# Fitting a nanobody to a helical surface of a gag domain protein

The binder, a nanobody, covers a mostly helical surface of a retrotransposon gag domain-containing protein from Austropuccinia psidii MF-1. Nonpolar, polar and charged side chains all line this surface.

Target sequence: MFTLFGDPNEVRKAEKELDNLTMKESGHVLLYIADFRSLMSRIGYWGERAYIHFYGRGLASRLLNQLASHPGSFDTFQDLMDVTLESDTTYHERQKQNGGNQEKKPPATG

Starting nanobody: EVQLVESGGGQVETGGSLRLSCQASGSNANFRTRAWFRQRPGKEREFVATIMRAGLQATYGSSVKGRFTISRDNAKSTVYLQMNSLKPEDTAVYYCYALRFREDSWGQGTQVTVSS

Co-folded model of the target and the binder:
């Protein structure tokens, strides 16, 4: 076993940080993606299923609900990121259109 | 393999404007998602703006909405951040970011300082 980056405690810290990483409900998933990928780099050895699992745990409820309503599954971490990024972009564009000046919120389809 | 180079940072007075540029170079500079983040002194990195595909979708962080505009020039593989009505709170190192399928890339950062 080699000591990556000189300190195995740093890998354990990154694992703990990743376990606790969450996005804000009104936040942008791209920031979460960037933070998540930084921790992936510090860990270095986890497999796809582990990254899929922990990435999903930290998502905002609106994204989790959208994922749960899709019938497919995700084979790779990349596919999961792509779907959540697209969903998040659509969400923020709708908030821009609906922000502040709307008296009623009509039903919307994405 | 892809390099992102920021430019256009500097010092400006409150109320002023700056335009940041981020040019992608390397073997494949066609990125689906381009973005700007910033890190203010003593603070965590925060989201500023993103632009997806040929400029059809752009979103902004709440603190810069209405003042900053992101745009892209695909012919030059360059993304711009037009920053208007600058405030001292906008003082930060600004990083450009590019994300595609299996890769992301960061620029080295450019300092923006807004003086009172």
């Amino acid at each position: 076993m080699f000591t990556l980056f000189g300190d195995p405690n740093e890998v354990r810290k990154a694992e703990k940080e990743l376990d606790n990483l969450t996005m804000k409900e009104s936040g942008h998933v791209l920031l979460y993606i960037a933070d998540f990928r930084s921790l992936m780099s510090r860990i270095g050895y986890w497999g796809e299923r582990a990254y899929i699992h922990f990435y999903g745990r930290g998502l905002a409820s609106r994204l989790l609900n959208q994922l749960a309503s899709h019938p497919g599954s995700f084979d790779t971490f990349q596919d999961l990121m792509d779907v959540t990024l697209e969903s998040d972009t659509t969400y923020h564009e709708r908030q821009k259109q609906n922000g502040g000046n709307q008296e009623k919120k009509p039903p919307a389809t994405g | 393999e892809v390099q992102l180079v920021e430019s256009g940072g500097g010092q400006v007075e409150t109320g002023g404007s700056l335009r940041l540029s981020c040019q992608a170079s390397g073997s494949n500079a066609n990125f689906r998602t381009r973005a700007w983040f910033r890190q203010r002194p003593g603070k965590e990195r925060e989201f500023v703006a993103t632009i997806m595909r040929a400029g059809l979708q752009a979103t902004y962080g709440s603190s810069v909405k209405g003042r900053f505009t992101i745009s892209r020039d695909n012919a030059k593989s360059t993304v711009y951040l037009q920053m208007n009505s600058l405030k001292p709170e906008d003082t930060a190192v600004y990083y450009c970011y590019a994300l595609r399928f299996r890769e992301d890339s960061w620029g080295q950062g450019t300092q923006v300082t807004v003086s009172s």

Every structure and outcome here is a prediction, with no experiment behind it. Residues are numbered sequentially along each chain, not by an antibody scheme.

At the start, the binder's framework and its three binding loops, the CDRs, cover target L30, L31, A34 and L85. Binder R32 and D104 form salt bridges with target D82 and R37, respectively. Every edit changes the binder, and each variant is compared with its parent, the best design so far.

## The CDR2 edge and neighbouring loops

Is Q57→R in CDR2 likely to make the binder stickier toward the target?

Result: Yes, it is predicted to be stickier. Glutamine rests against target T89 and E93. Arginine keeps both contacts and adds salt bridges to target E86 and E93 and a hydrogen bond to T90. Its long, positive side chain appears well suited to this acidic stretch. This variant becomes the parent.

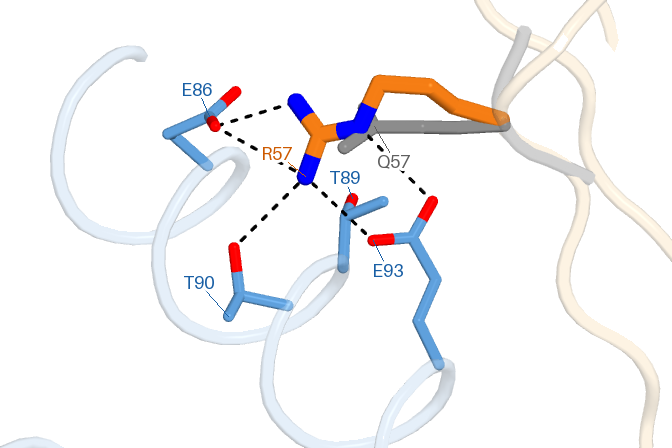
Q57→R is shown with the old side chain gray, the new one orange, and target E86, T89, T90 and E93 blue. The close-ups each come from a single predicted structure, whose polar contacts are dashed; the description keeps to bonds found in a majority of the models.

Would you estimate that A35→V in CDR1, M52→R in CDR2 and E103→G in CDR3 together improve, impair or maintain binding?

Result: They are predicted to impair it greatly. In the parent, M52 lies against target L85, while A35 and E103 only graze target L30 and R37, respectively. The variant cannot be placed reliably on the target, and this comparison cannot single out a cause.

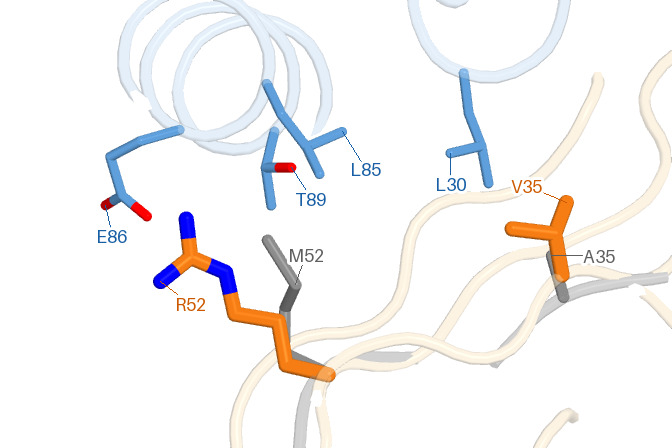
M52→R and A35→V are laid onto the parent's pose beside target L30, L85, E86 and T89.

Does G55→D in CDR2, paired with E103→G, reduce the binder's affinity?

Result: No, it raises the predicted affinity. Position 55 has no lasting target contact before or after, and position 103 still grazes target R37. Binder F101 and R102 even lose backbone hydrogen bonds to target Q78 and R37, so the contacts do not explain the gain. Both edits are carried forward.

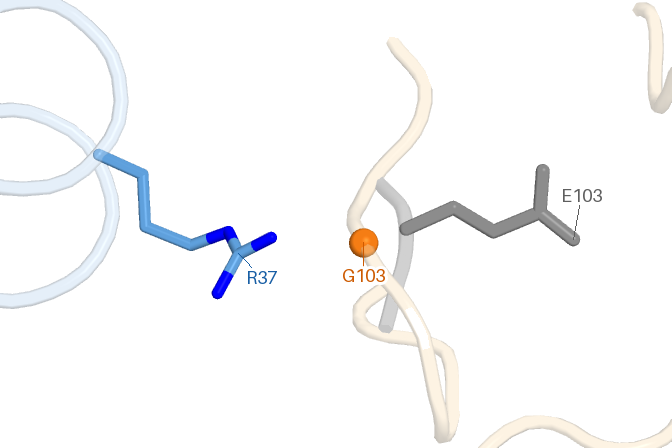
E103→G is shown beside target R37.

## The nonpolar centre and its charged rim

Suppose you can only afford variants that improve binding. Does one with Y97→M, R100→N and G103→A, all in CDR3, qualify?

Result: It doesn't; predicted binding falls steeply. The parent's Y97 covers target L30 and A34, whereas R100 and G103 merely brush target Q78 and R37. No dependable binding arrangement emerges. Losing the aromatic ring is a plausible cause, but that edit is not isolated here.

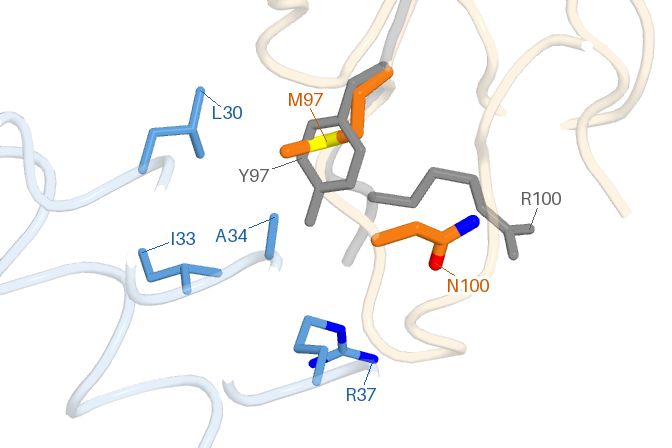
Y97→M and R100→N are laid onto the parent's pose near target L30, I33, A34 and R37.

Do R32→Y in CDR1 and R57→Y reduce how well the binder holds on?

Result: Yes, the modelled hold is much reduced. The parent's R32 pairs with target D82, and its R57 with target E86 and E93. Uncharged tyrosines cannot form these salt bridges, which may be why the variant finds no convincing position.

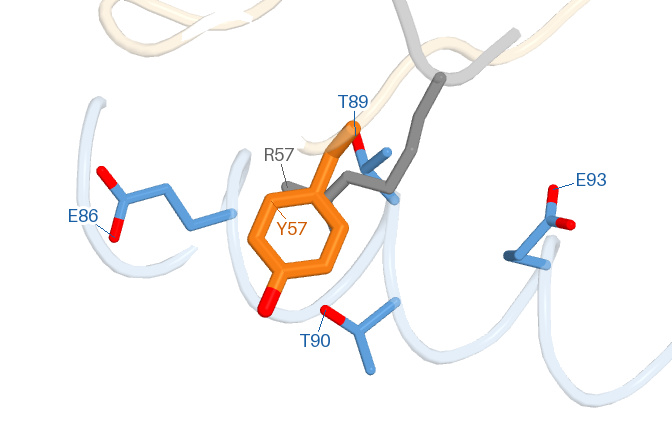
R57→Y is shown with target E86, T89, T90 and E93.

Is Y97→R alone likely to make the binder stickier?

Result: No, it is predicted to be far less sticky. A flexible, charged side chain replaces the ring lying on target L30 and A34, and the binder's placement becomes uncertain. These nonpolar residues probably offer nothing to repay the cost of burying a charge.

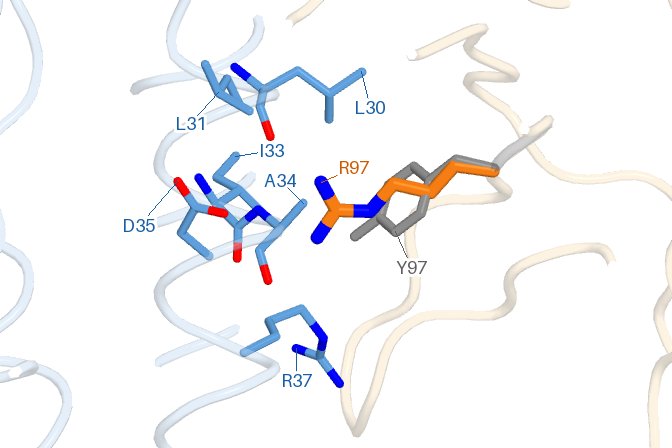
Y97→R is laid onto the parent's pose near target L30, L31, I33 and A34.

Would you expect A35→V alone to improve, impair or maintain binding?

Result: It is predicted to impair binding severely. Alanine only just reaches target L30, and with valine no reliable complex emerges. The extra bulk may fit poorly in this particular parent, but the contacts do not establish why.

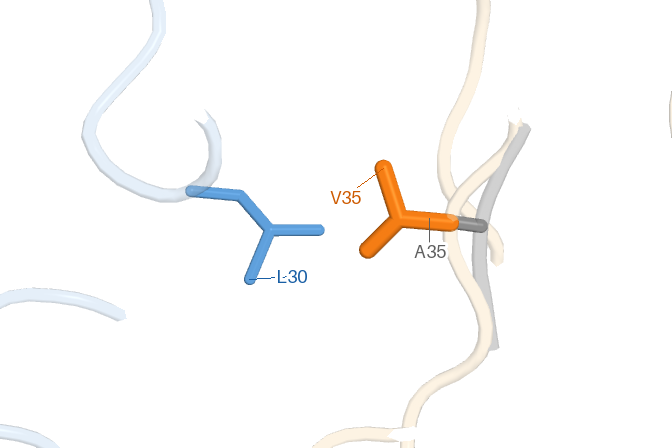
A35→V is laid onto the parent's pose beside target L30.

Does M52→R alone reduce the binder's affinity?

Result: Yes, it sharply reduces the predicted affinity. Methionine nestles against target L85 and T89, while the arginine variant has no trustworthy placement. Although target E86 is nearby, this site seems to prefer a nonpolar side chain to a positive one.

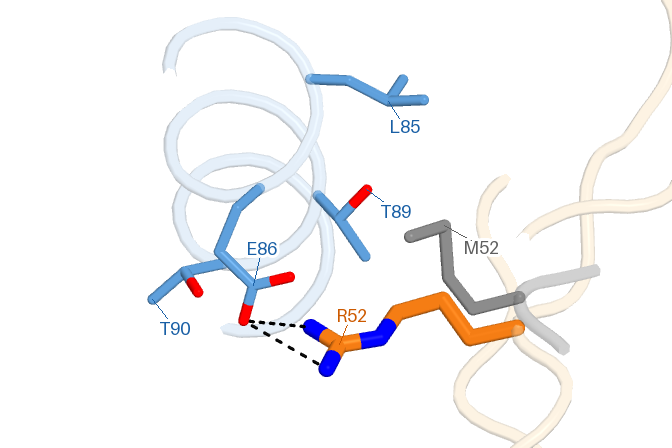
M52→R is shown with target L85, E86, T89 and T90.

If only improvements are worth keeping, does L99→V in CDR3 qualify?

Result: It doesn't; computed binding goes far down. Leucine touches target I33. Valine also reaches target M81 and L85, and makes a backbone hydrogen bond to Q78. Further contacts appear elsewhere, but binder T33 leaves target L30, Y97 leaves target A34, and Y60 loses its backbone hydrogen bond to target H28. The shorter, branched residue may reseat the interface unfavorably, so new contacts alone are no guarantee.

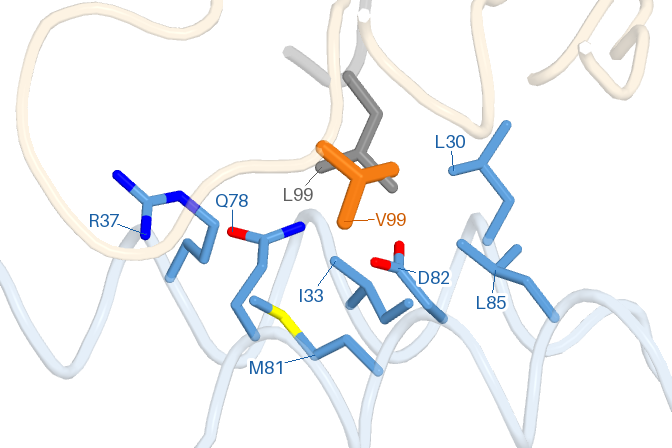
L99→V is shown among target I33, Q78, M81 and L85.

## Across the binding face

Do A35→V, T59→I in CDR2 and F101→H in CDR3 together loosen the binder's hold?

Result: No, the predicted hold becomes firmer. V35 now sits against target L30, which alanine only grazes. I59 keeps threonine's contacts with target T89 and H92 and adds E93, while H101 touches target Q78 more lightly than phenylalanine does. Binder R45 and T50 gain contacts with target L31 and L30, respectively, though Y97 leaves target L30 and Y60 loses its hydrogen bond to target H28.

Since A35→V alone is strongly unfavorable, its effect appears to depend on its companions, and no single edit earns the credit. All three are carried forward.

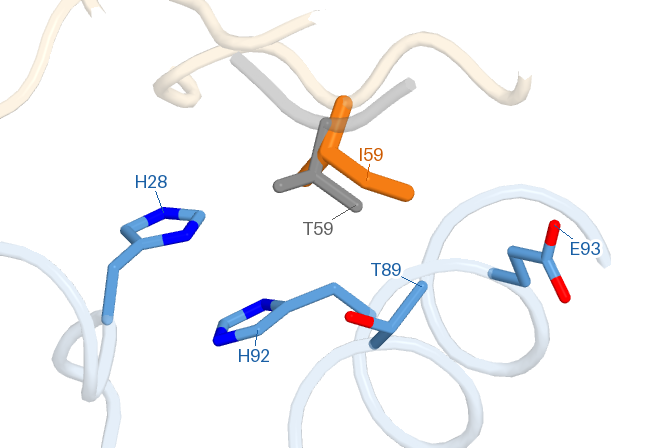
T59→I is shown with target H28, T89, H92 and E93.

In this new parent, is Y97→R likely to make the binder stickier?

Result: No, it is again predicted to be far less sticky. Tyrosine rests on target A34. With arginine the binder docks differently, and R97 lies against target Q66 and hydrogen bonds to its backbone. This fits the idea that the original site disfavors a charge.

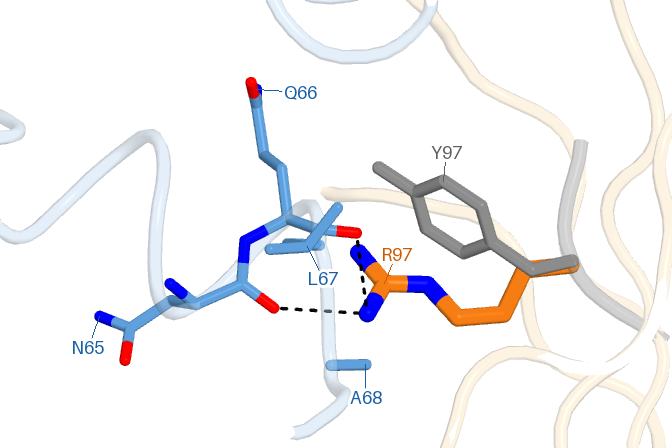
Y97→R is shown with the parent laid onto the variant's pose, near target N65, Q66, L67 and A68.

What is your estimate for R32→D, R57→S and R100→K: do they improve, impair or maintain binding?

Result: They are predicted to impair it greatly. Neither D32 nor S57 stays in touch with the target, so their salt bridges to target D82, E86 and E93 vanish. K100 gains a backbone hydrogen bond to target R37, but the binder shifts, trading contacts at target L30, L31 and A34 for others at D82 and T89. Lost charge pairing is a likely explanation.

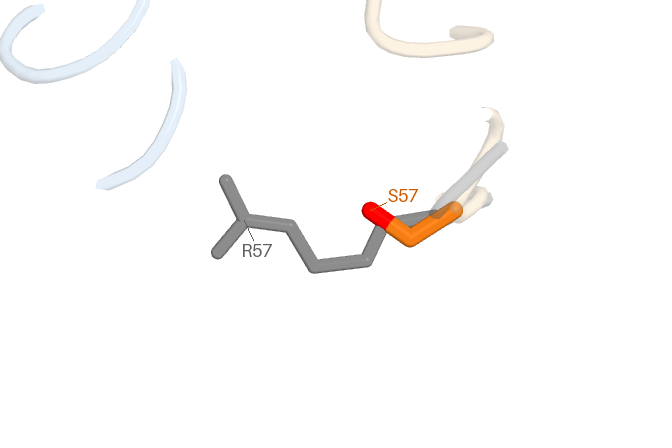
R57→S is shown with the parent laid onto the variant's pose and no target residue close enough to draw.

On a budget reserved for improvements, does the combination of R57→Y with G103→Q and D104→S in CDR3 qualify?

Result: It doesn't; predicted binding drops heavily, and no clear placement remains. The parent's G103 barely reaches target R37, but D104 forms a salt bridge with it, as R57 does with target E86 and E93. Removing charge pairs at two separate sites probably costs too much.

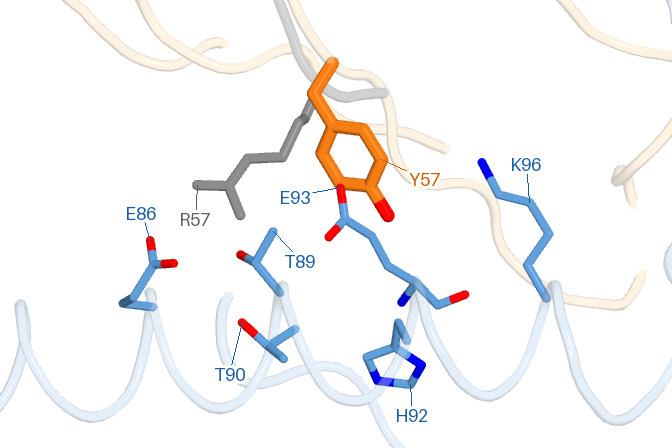
R57→Y is laid onto the parent's pose near target E86, T89, T90 and E93.

Do T50→V in CDR2, Y97→F and R100→Y reduce how well the binder holds on?

Result: Yes, the computed hold is far weaker. In the parent, T50 meets target L30, Y97 meets target A34, and R100 has no lasting target contact. The variant cannot be docked with confidence. Two edits remove hydroxyl groups while largely preserving shape, and the third removes a charge, but the contacts do not reveal which matters.

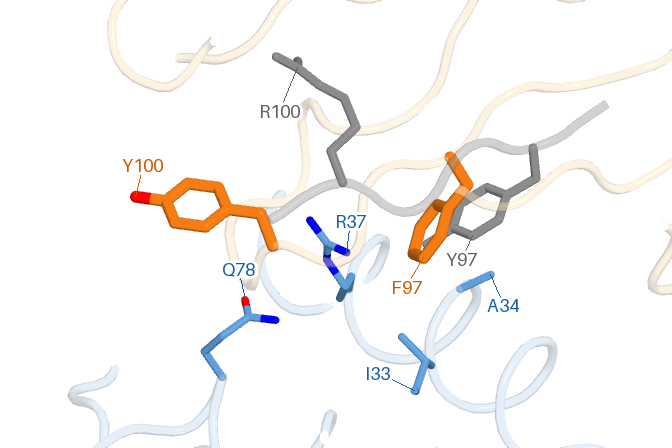
Y97→F and R100→Y are shown with target I33, A34, R37 and Q78.

Are Y97→G and L99→F likely to make the binder stickier?

Result: No, it is predicted to be much less sticky, with no reliable fit. Glycine removes the side chain covering target A34, while phenylalanine puts a rigid ring where leucine meets target I33 and M81. A gap, crowding or both could be responsible.

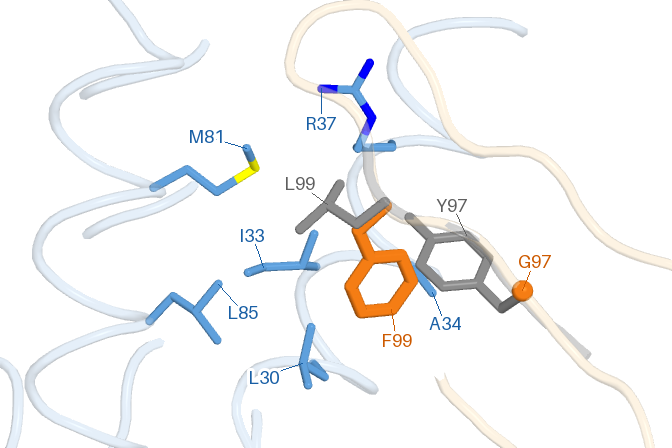
L99→F and Y97→G are laid onto the parent's pose near target I33, A34, M81 and L85.

Would you expect M52→K, I59→T and G103→S to improve, impair or maintain binding?

Result: They are predicted to impair it greatly. K52 exchanges methionine's contact with target L85 for a salt bridge to E86, plus packing and a hydrogen bond at T89. T59 keeps only target H92, and S103 grazes target R37 as glycine does. Binder H101 and R102 gain backbone hydrogen bonds, while R57 leaves target T89. The new polar links apparently do not make up for the lost packing.

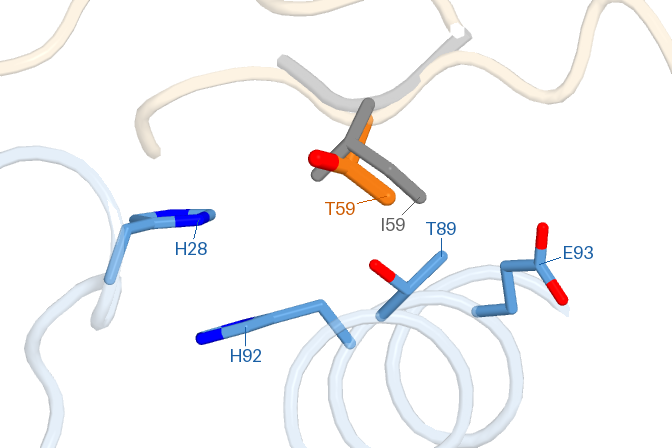
I59→T is shown with target H28, T89, H92 and E93.

## The whole interface

The best design carries A35→V, G55→D, Q57→R, T59→I, F101→H and E103→G. It is predicted to bind far better than the start, with a confidently modelled interface.

Final sequence: EVQLVESGGGQVETGGSLRLSCQASGSNANFRTRVWFRQRPGKEREFVATIMRADLRAIYGSSVKGRFTISRDNAKSTVYLQMNSLKPEDTAVYYCYALRHRGDSWGQGTQVTVSS

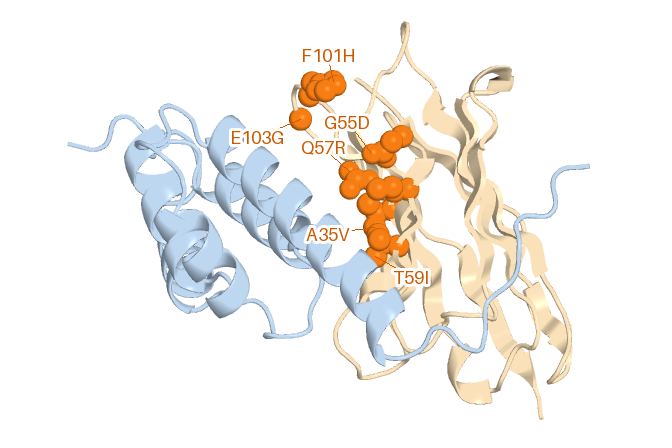
The final complex shows the target in pale blue, the binder in pale orange, and side chains that differ from the start as orange spheres.

The predictions favor a nonpolar centre bordered by matched charges. Binder T33, V35, F37, F47, T50, Y97 and W106 cover the target patch of L30, L31 and A34. Binder L99 meets target I33 and M81, M52 meets target L85, and I59 lies along target T89, H92 and E93. Single edits support tyrosine over arginine at binder position 97, methionine over arginine at 52, and leucine over valine at 99.

Around the rim, the predictions favor arginine at binder position 57, facing target E86 and E93. The best design also pairs binder R32, R45 and D104 with target D82, D35 and R37, respectively, although none of these is tested alone. The predictions argue against stripping these charge pairs, putting positive charges on the nonpolar centre, and adding valine at binder position 35 without its accompanying edits.